User: What surface of this ToxN/AbiQ family toxin, from a Paenibacillus type III toxin-antitoxin system, does my 65-residue minibinder cover?

Target: MEKILNELKFYKVSDDYINFLRKHDTGVQMNASNNKTRPYVGILLRINEHDYYAPLSSYKPKFQKKNATFAKIYNNSEQDPVSVIKFNCMIPILSSEFTYIDFALEEKQYSALLQAEYEYIKSNQDDFLKQAENLYTKVNKGNRFLVSRSCNFKLLENIYKDFEKTT

Starting binder: NIYDQDDLISDLLNYLESQGYSSAEIMAKLREMIAAAKATGEYEERKLFFDGLEDYVDDYDEKNQ

Predicted starting complex, target first:
């Protein structure tokens, strides 16, 4: 029985594309994090031909509180979280604008971090997909609290393909 | 688990707006509720709810500095 379902992978996204989206929605994350291109994880959701990817971010004390906009990612050998996946900042990404991250090609310390994050995300995949879907639904239904804290998914859906016209 | 805390917060915000309060007035009311809950110990009894209110106020303050 083959279960070729959601194979989440990590991607780098082009600076020009991220900057294009940020001109329309400042909620879209900046593409640089700690002198590296921010990884995106996807596909989390496929909605009406829109493929959503969510950014990873370093763990910070502000993420200690539990809420619907993100999930903590733990290294199996560590007590404290190493990073977060930010569902509130998930975006649709054109297939022309991302590059798969091969962990083996990264510096050893960073590669080990990416591998640990991948293993945790894979182990929690169903819960993460459900959390992302619930957030998308509530934001689009106008939940005022979540809208204030999230990308404007419908706006991004209406404009992201226009990037092709400017390139 | 009858209510989603995010939905409860959204309902509160919509209610206050429907009563004609400005954004600044809503923030003042939320700060008062949070402070009172901390003083009485209610905050820890309803931690998810009040954590969400605190986040909402903090987000507003960051945007309007």
């Amino acid at each position: 029985m083959e279960k070729i379902l959601n194979e989440l992978k990590f991607y780098k996204v082009s600076d020009d594309y991220i900057n294009f989206l940020r001109k329309h929605d400042t909620g879209v994350q900046m593409n640089a994090s700690n002198n590296k291109t921010r990884p995106y994880v996807g596909i989390l959701l496929r909605i009406n031909e829109h493929d959503y990817y969510a950014p990873l971010s370093s763990y910070k004390p502000k993420f200690q509180k539990k809420n619907a906009t993100f999930a903590k990612i733990y290294n199996n050998s560590e007590q404290d979280p190493v990073s977060v996946i930010k569902f509130n900042c998930m975006i649709p990404i054109l297939s022309s604008e991302f590059t798969y991250i091969d962990f083996a090609l990264e510096e050893k310390q960073y590669s080990a971090l990416l591998q640990a994050e991948y293993e945790y995300i894979k182990s929690n995949q169903d819960d993460f997909l459900k959390q992302a879907e619930n957030l998308y639904t509530k934001v689009n239904k106008g939940n005022r609290f979540l809208v204030s804290r999230s990308c404007n998914f419908k706006l991004l859906e209406n404009i992201y393909k226009d990037f092709e016209k400017t390139t | 688990n009858i209510y989603d805390q995010d939905d409860l917060i959204s309902d509160l915000l919509n209610y206050l707006e429907s009563q004609g309060y400005s954004s600044a007035e809503i923030m003042a009311k939320l700060r008062e509720m949070i402070a009172a809950a901390k003083a009485t110990g209610e905050y820890e009894e309803r931690k998810l709810f009040f954590d969400g209110l605190e986040d909402y106020v903090d987000d507003y303050d960051e945007k309007n500095q």

Advisor: It covers a positively charged patch. The binder's first helix lies along the target's Lys138, Asn143, Arg144, Phe145 and Leu146, while its third helix reaches Lys65, Phe145, Ser148 and Arg149. Every structure and effect described here is computed, not measured. Each trial is compared with the working design, the best so far.

User: What does I2V do to the starting binder?

Advisor: The modelled interface improves greatly. Binder Ile2, in the first helix, has no steady contact, whereas Val2 makes a backbone hydrogen bond to target Lys138. The shorter side chain may let the helix end settle closer. I2V enters the working design.

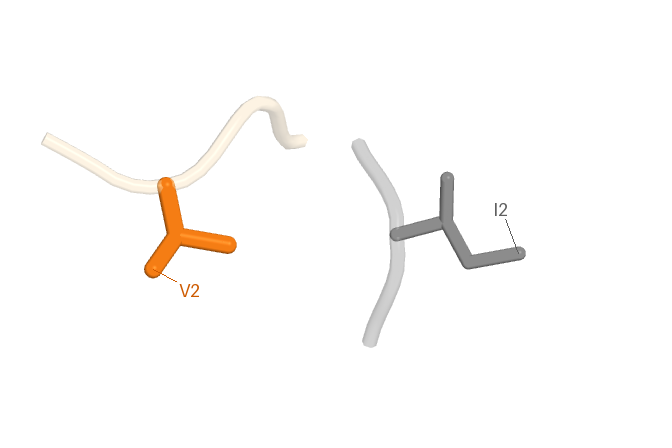
I2V with the old binder laid onto the new pose, the old side chain gray and the new orange; target residues, blue in close-ups, are too distant to be drawn. Dashes in these pictures mark polar contacts in a single prediction; the text counts only contacts that most of the models share.

User: What about I9F with D55Q?

Advisor: The pair ranks far worse, and no reliable binding pose emerges. Binder Ile9 rests against target Phe145, and binder Asp55 forms salt bridges with target Lys65 and Arg149. Phenylalanine may crowd the first site, and glutamine removes the charge at the second, but their effects cannot be separated.

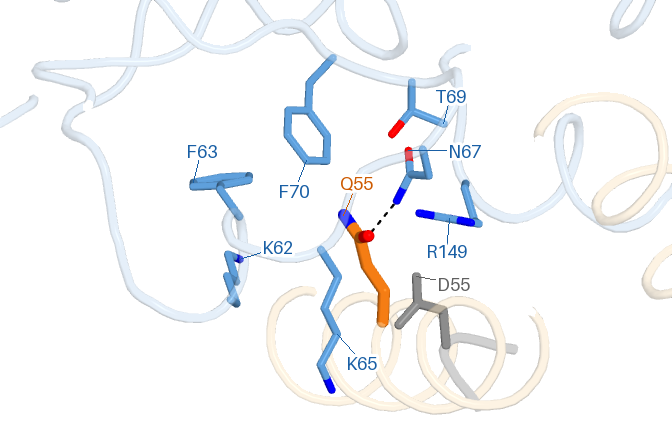
D55Q with nearby target residues, including Lys65, Asn67 and Arg149.

User: And Y43I with D59W?

Advisor: The predicted effect is strongly negative, leaving the binder's placement uncertain. Its loop residue Tyr43 only grazes target Lys65, while its Asp59 pairs with target Arg149. Tryptophan cannot keep that salt bridge, though either mutation could be responsible.

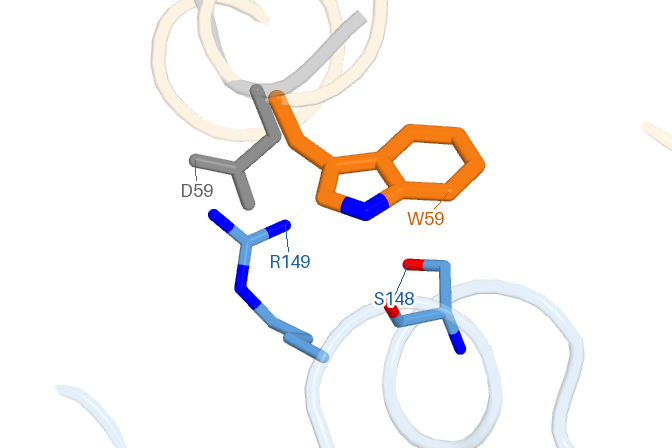
D59W beside target Ser148 and Arg149.

User: How does Y3D fare?

Advisor: It is expected to hurt. Binder Tyr3 has no steady contact here, while Asp3 hydrogen-bonds to target Asn134 and, through its backbone, to Lys138. However, binder Val2 and Asp4 lose their bonds to Lys138, and Val2 shifts onto target Asn67 and Ala68. The helix end seems to rearrange, trading old contacts for new ones.

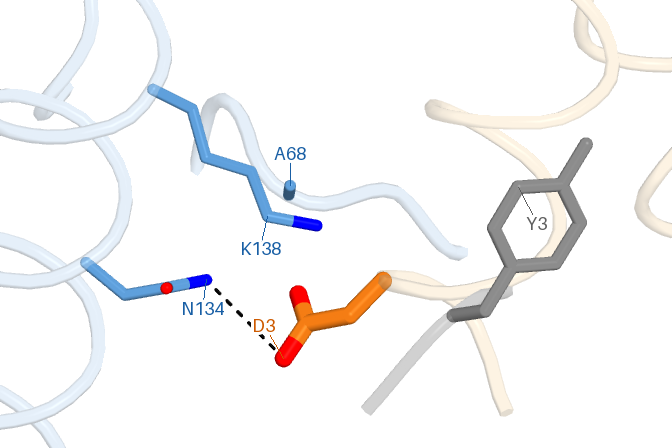
Y3D near target Ala68, Asn134 and Lys138, with the old binder laid onto the new pose.

User: What happens with Y56L?

Advisor: The modelled interface deteriorates sharply, with no dependable pose. Binder Tyr56, in the third helix, lies against target Phe145. Leucine is hydrophobic too, but probably lacks the shape and reach of the tyrosine ring.

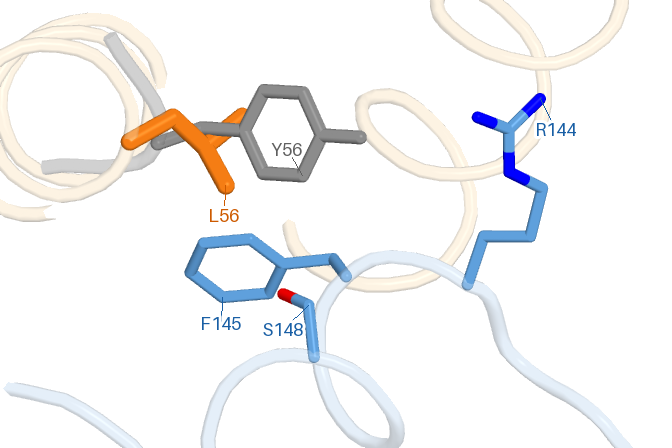
Y56L with target Arg144, Phe145 and Ser148.

User: What does E17S do?

Advisor: It ranks worse. Binder Glu17 lies along target Arg144 and forms a salt bridge with it, whereas Ser17 offers only a hydrogen bond. Binder Val2 also loses its bond to target Lys138. The arginine seems to prefer a longer, charged partner.

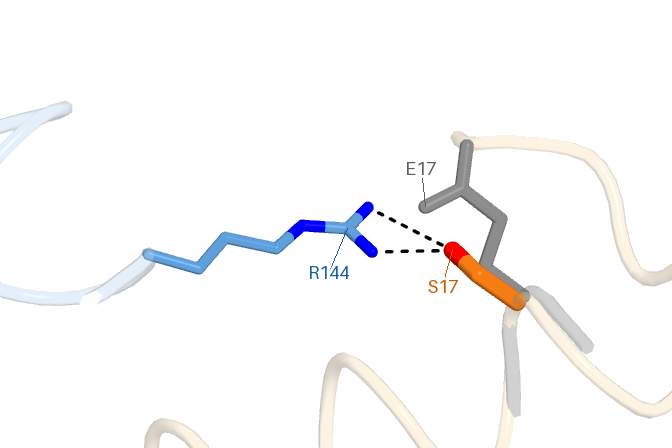
E17S beside target Arg144.

User: How about I9V with Y56W?

Advisor: Together they are expected to hurt badly, and the binder finds no convincing pose. Its Ile9 and Tyr56 both touch target Phe145. Shrinking one and enlarging the other may spoil the fit around that ring, although neither mutation is isolated.

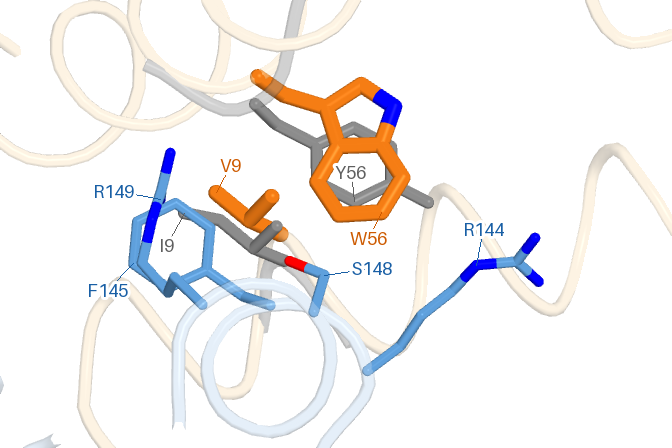
I9V and Y56W with target Arg144, Phe145, Ser148 and Arg149.

User: And N1K with L13Y?

Advisor: This variant ranks far worse and cannot be placed with confidence. Binder Asn1 just brushes target Asn134 and Lys138, while binder Leu13 sits against target Arg144 and Phe145. Tyrosine could be too bulky there, or the added positive charge could be unwelcome near Lys138.

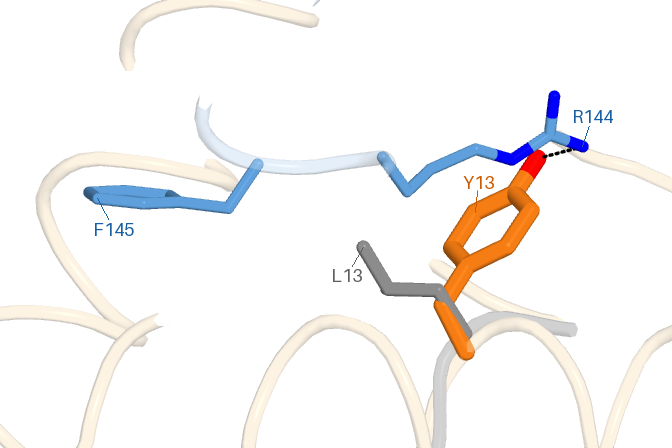
L13Y next to target Arg144 and Phe145.

User: What about D6L with L13Y?

Advisor: The predicted effect is heavily negative, again without a trustworthy pose. Binder Asp6 touches target Phe145 and Leu146, and its backbone hydrogen-bonds to Asn143. Leucine may fit poorly in that space. L13Y, common to both trials, is also suspect, but never appears alone.

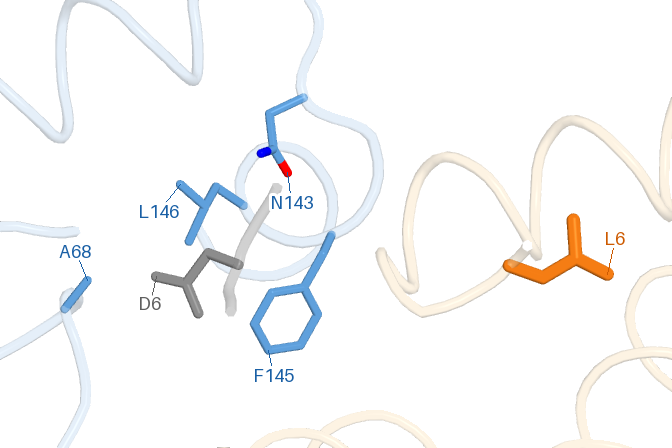
D6L near target Ala68, Asn143, Phe145 and Leu146, with the variant laid onto the earlier design's pose.

User: What does D6A do?

Advisor: It is expected to help greatly. Binder Ala6 keeps the backbone bond to target Asn143 and the contact with Leu146, but leaves Phe145, as does binder Leu13. Binder Val2 settles against target Lys66, Asn67 and Ala68, while it and Asp4 give up their bonds to Lys138. Y3D loses those same bonds, so that loss alone does not decide an outcome. A small, uncharged side chain probably suits this hydrophobic spot better than a carboxylate. The working design now carries I2V and D6A.

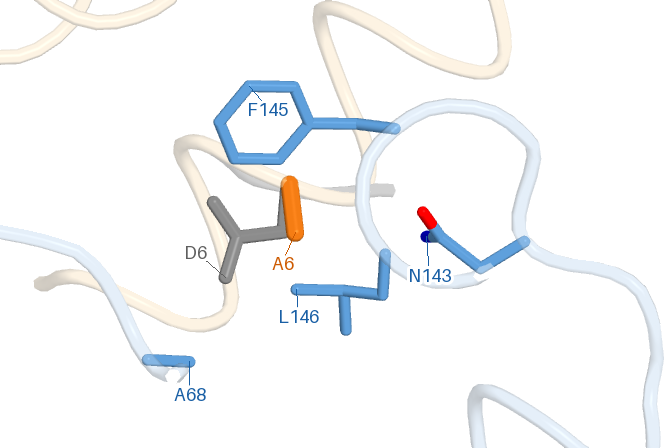
D6A with target Ala68, Asn143, Phe145 and Leu146.

User: How do Y3S and Q5M fare together?

Advisor: The modelled interface deteriorates markedly. In the current working design, binder Tyr3 lies against target Ala68, Gln131, Asn134 and Lys138; Ser3 instead hydrogen-bonds to the last two. Binder Gln5 bonds to the backbone of target Lys66 and touches Asn67, whereas Met5 turns to Phe145. Binder Leu48 also leaves Lys66, and Asp55 loses its salt bridge with target Lys65. A looser hold on that loop may explain the result.

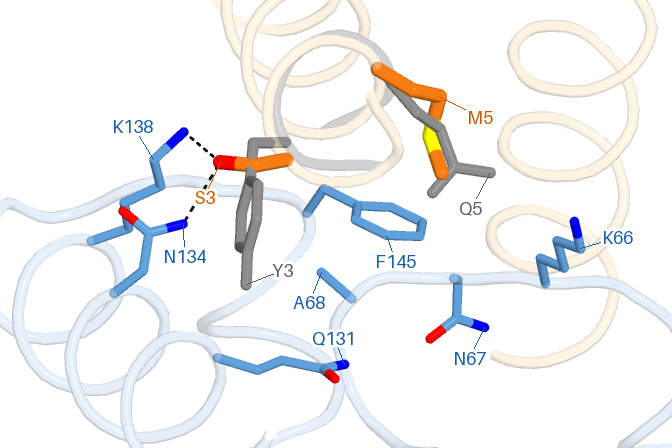
Y3S and Q5M among target residues including Lys66, Asn67, Asn134, Lys138 and Phe145.

User: And V2L with D7S?

Advisor: They rank far worse. Binder Leu2 touches the same target loop residues as Val2. Binder Ser7, however, hardly reaches target Asn143, losing both Asp7's hydrogen bond to it and the salt bridge with Lys138. That points toward D7S, without excluding a cost from V2L.

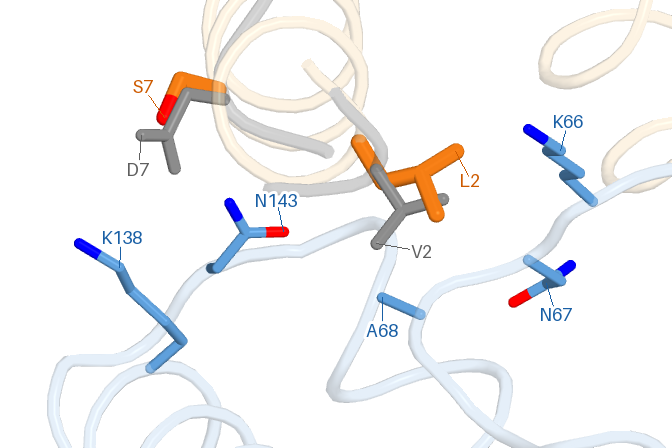
V2L and D7S with target Lys66, Asn67, Ala68, Lys138 and Asn143.

User: What does Y43I do alone?

Advisor: Its predicted effect is large and negative. Binder Tyr43 only skims target Lys65, and Ile43 has no steady contact. So small a change at the interface does not explain the result; the tyrosine might support the binder's own loop.

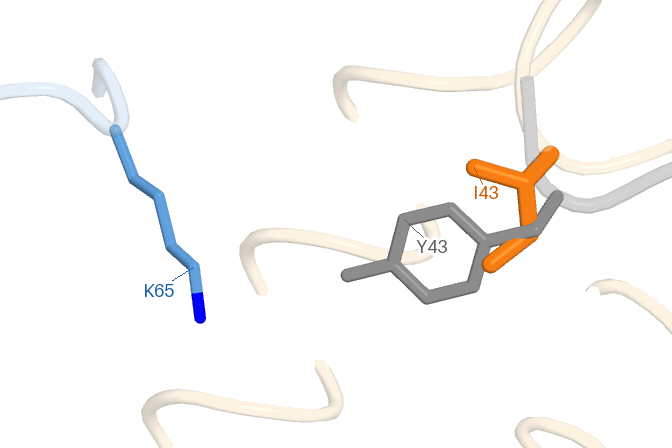
Y43I near target Lys65.

User: What about L48I with D55A?

Advisor: The combination is expected to hurt substantially. Binder Leu48 rests on target Lys66, a contact that Ile48 does not hold. Binder Ala55 replaces Asp55's salt bridges to target Lys65 and Arg149 with just a backbone hydrogen bond to Arg149. Either change could loosen the third helix's grip.

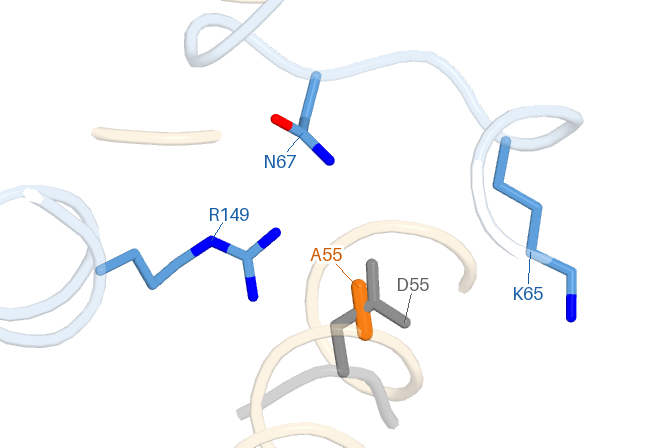
D55A with target Lys65, Asn67 and Arg149.

User: How does D7E compare?

Advisor: It ranks about the same. Binder Glu7 preserves the salt bridge with target Lys138 and the hydrogen bond to Asn143, and binder Tyr3 gains a hydrogen bond to target Asn134. Either acid seems to serve, and the working design keeps Asp7.

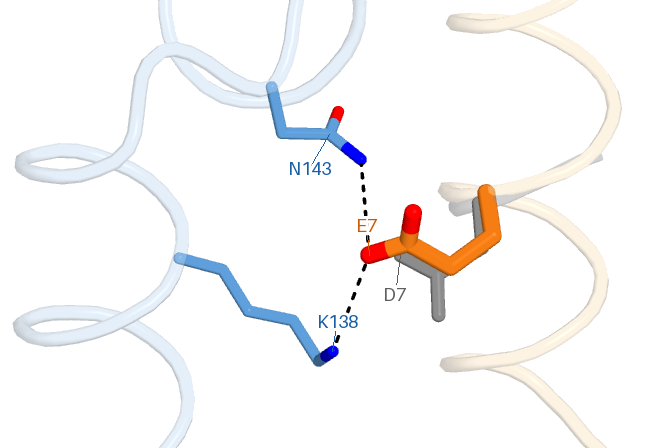
D7E beside target Lys138 and Asn143.

User: And E54D?

Advisor: The predicted effect is essentially neutral. In the binder's third helix, Asp54 pairs with target Lys65 just as Glu54 does, perhaps because the flexible lysine accommodates the shorter acid. Glu54 stays.

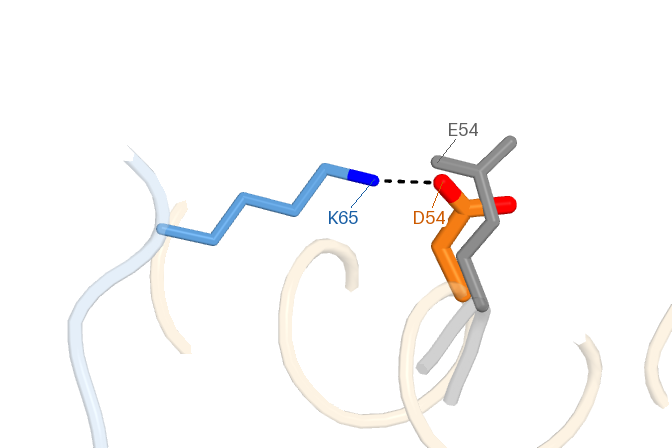
E54D beside target Lys65.

User: What happens with Y3D and L8E?

Advisor: The modelled interface improves. Binder Asp3 gives up the tyrosine's contacts with target Ala68 and Gln131, but stays against Asn134 and Lys138 and hydrogen-bonds to Asn134. Binder Asp55 loses its salt bridge with target Lys65. Neither Leu8 nor Glu8 of the binder holds a steady contact, though extra negative charge may suit this basic surface. Y3D alone ranks worse before D6A is present, so the gain could reflect the new background, L8E or both. Both mutations join the working design.

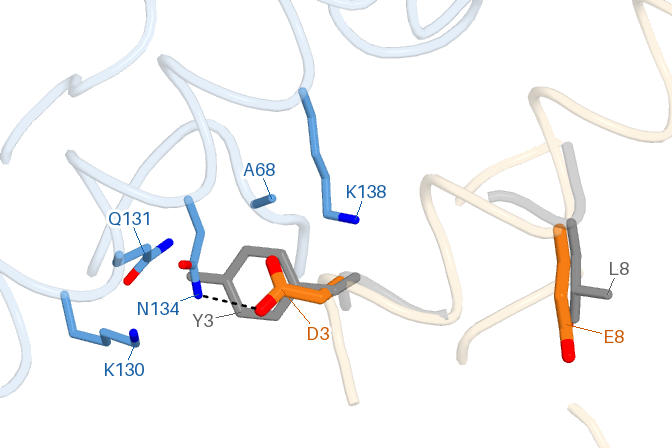
Y3D and L8E with target Ala68, Lys130, Gln131, Asn134 and Lys138.

User: What about A6D with Y43D?

Advisor: This pair ranks far worse. Binder Asp6 and Leu13 regain contact with target Phe145, and binder Asp55 pairs with target Arg149, but binder Gln5 lets go of target Lys66 and Asn67. Binder Asp43 loses the tyrosine's faint touch on target Lys65. Earlier trials favor both Ala6 and Tyr43, so each mutation may contribute.

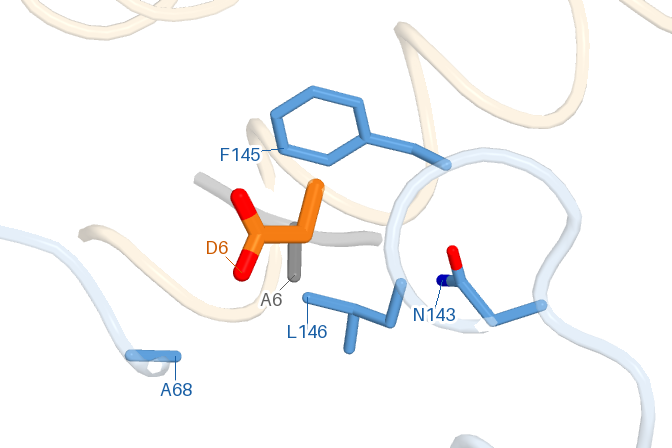
A6D with target Ala68, Asn143, Phe145 and Leu146.

User: Which design comes out best overall?

Advisor: The one carrying I2V, Y3D, D6A and L8E. It ranks far better than the start, and its interface is predicted with confidence.

Final binder: NVDDQADEISDLLNYLESQGYSSAEIMAKLREMIAAAKATGEYEERKLFFDGLEDYVDDYDEKNQ

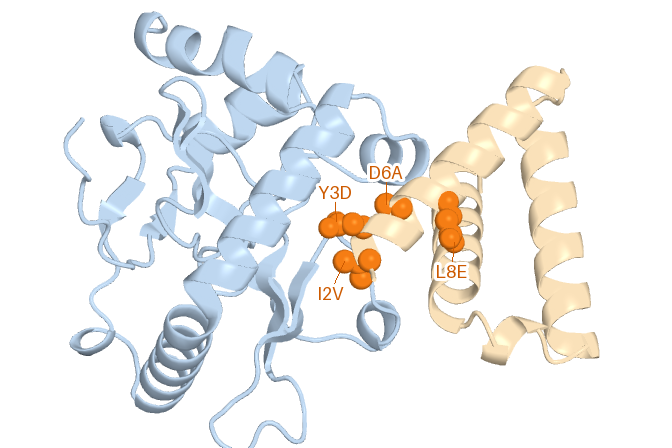
The whole final complex, with the target pale blue, the binder pale orange and side chains that differ from the start as orange spheres.

User: What does this target want from a binder?

Advisor: The predictions favor a close-fitting hydrophobic center ringed by acids. At the center, they favor binder Ala6 against target Leu146, Tyr56 and probably Ile9 against Phe145, and Leu13 along Arg144. Val2 rests on the target loop from Lys66 to Ala68, where binder Gln5 and Leu48 also appear useful.

Around the edge, they favor aspartate or glutamate at binder position 7 for target Lys138 and at position 54 for Lys65, plus Glu17 for Arg144. Binder Asp55 by Lys65 and Asp59 by Arg149 look worth keeping, though they are only changed in pairs. Asp3 and Glu8 are favored together, with Ala6 present.

The predictions argue against aspartate at binder position 6, stripping those acids, reshaping the side chains around target Phe145, and replacing binder Tyr43, however little it touches the target.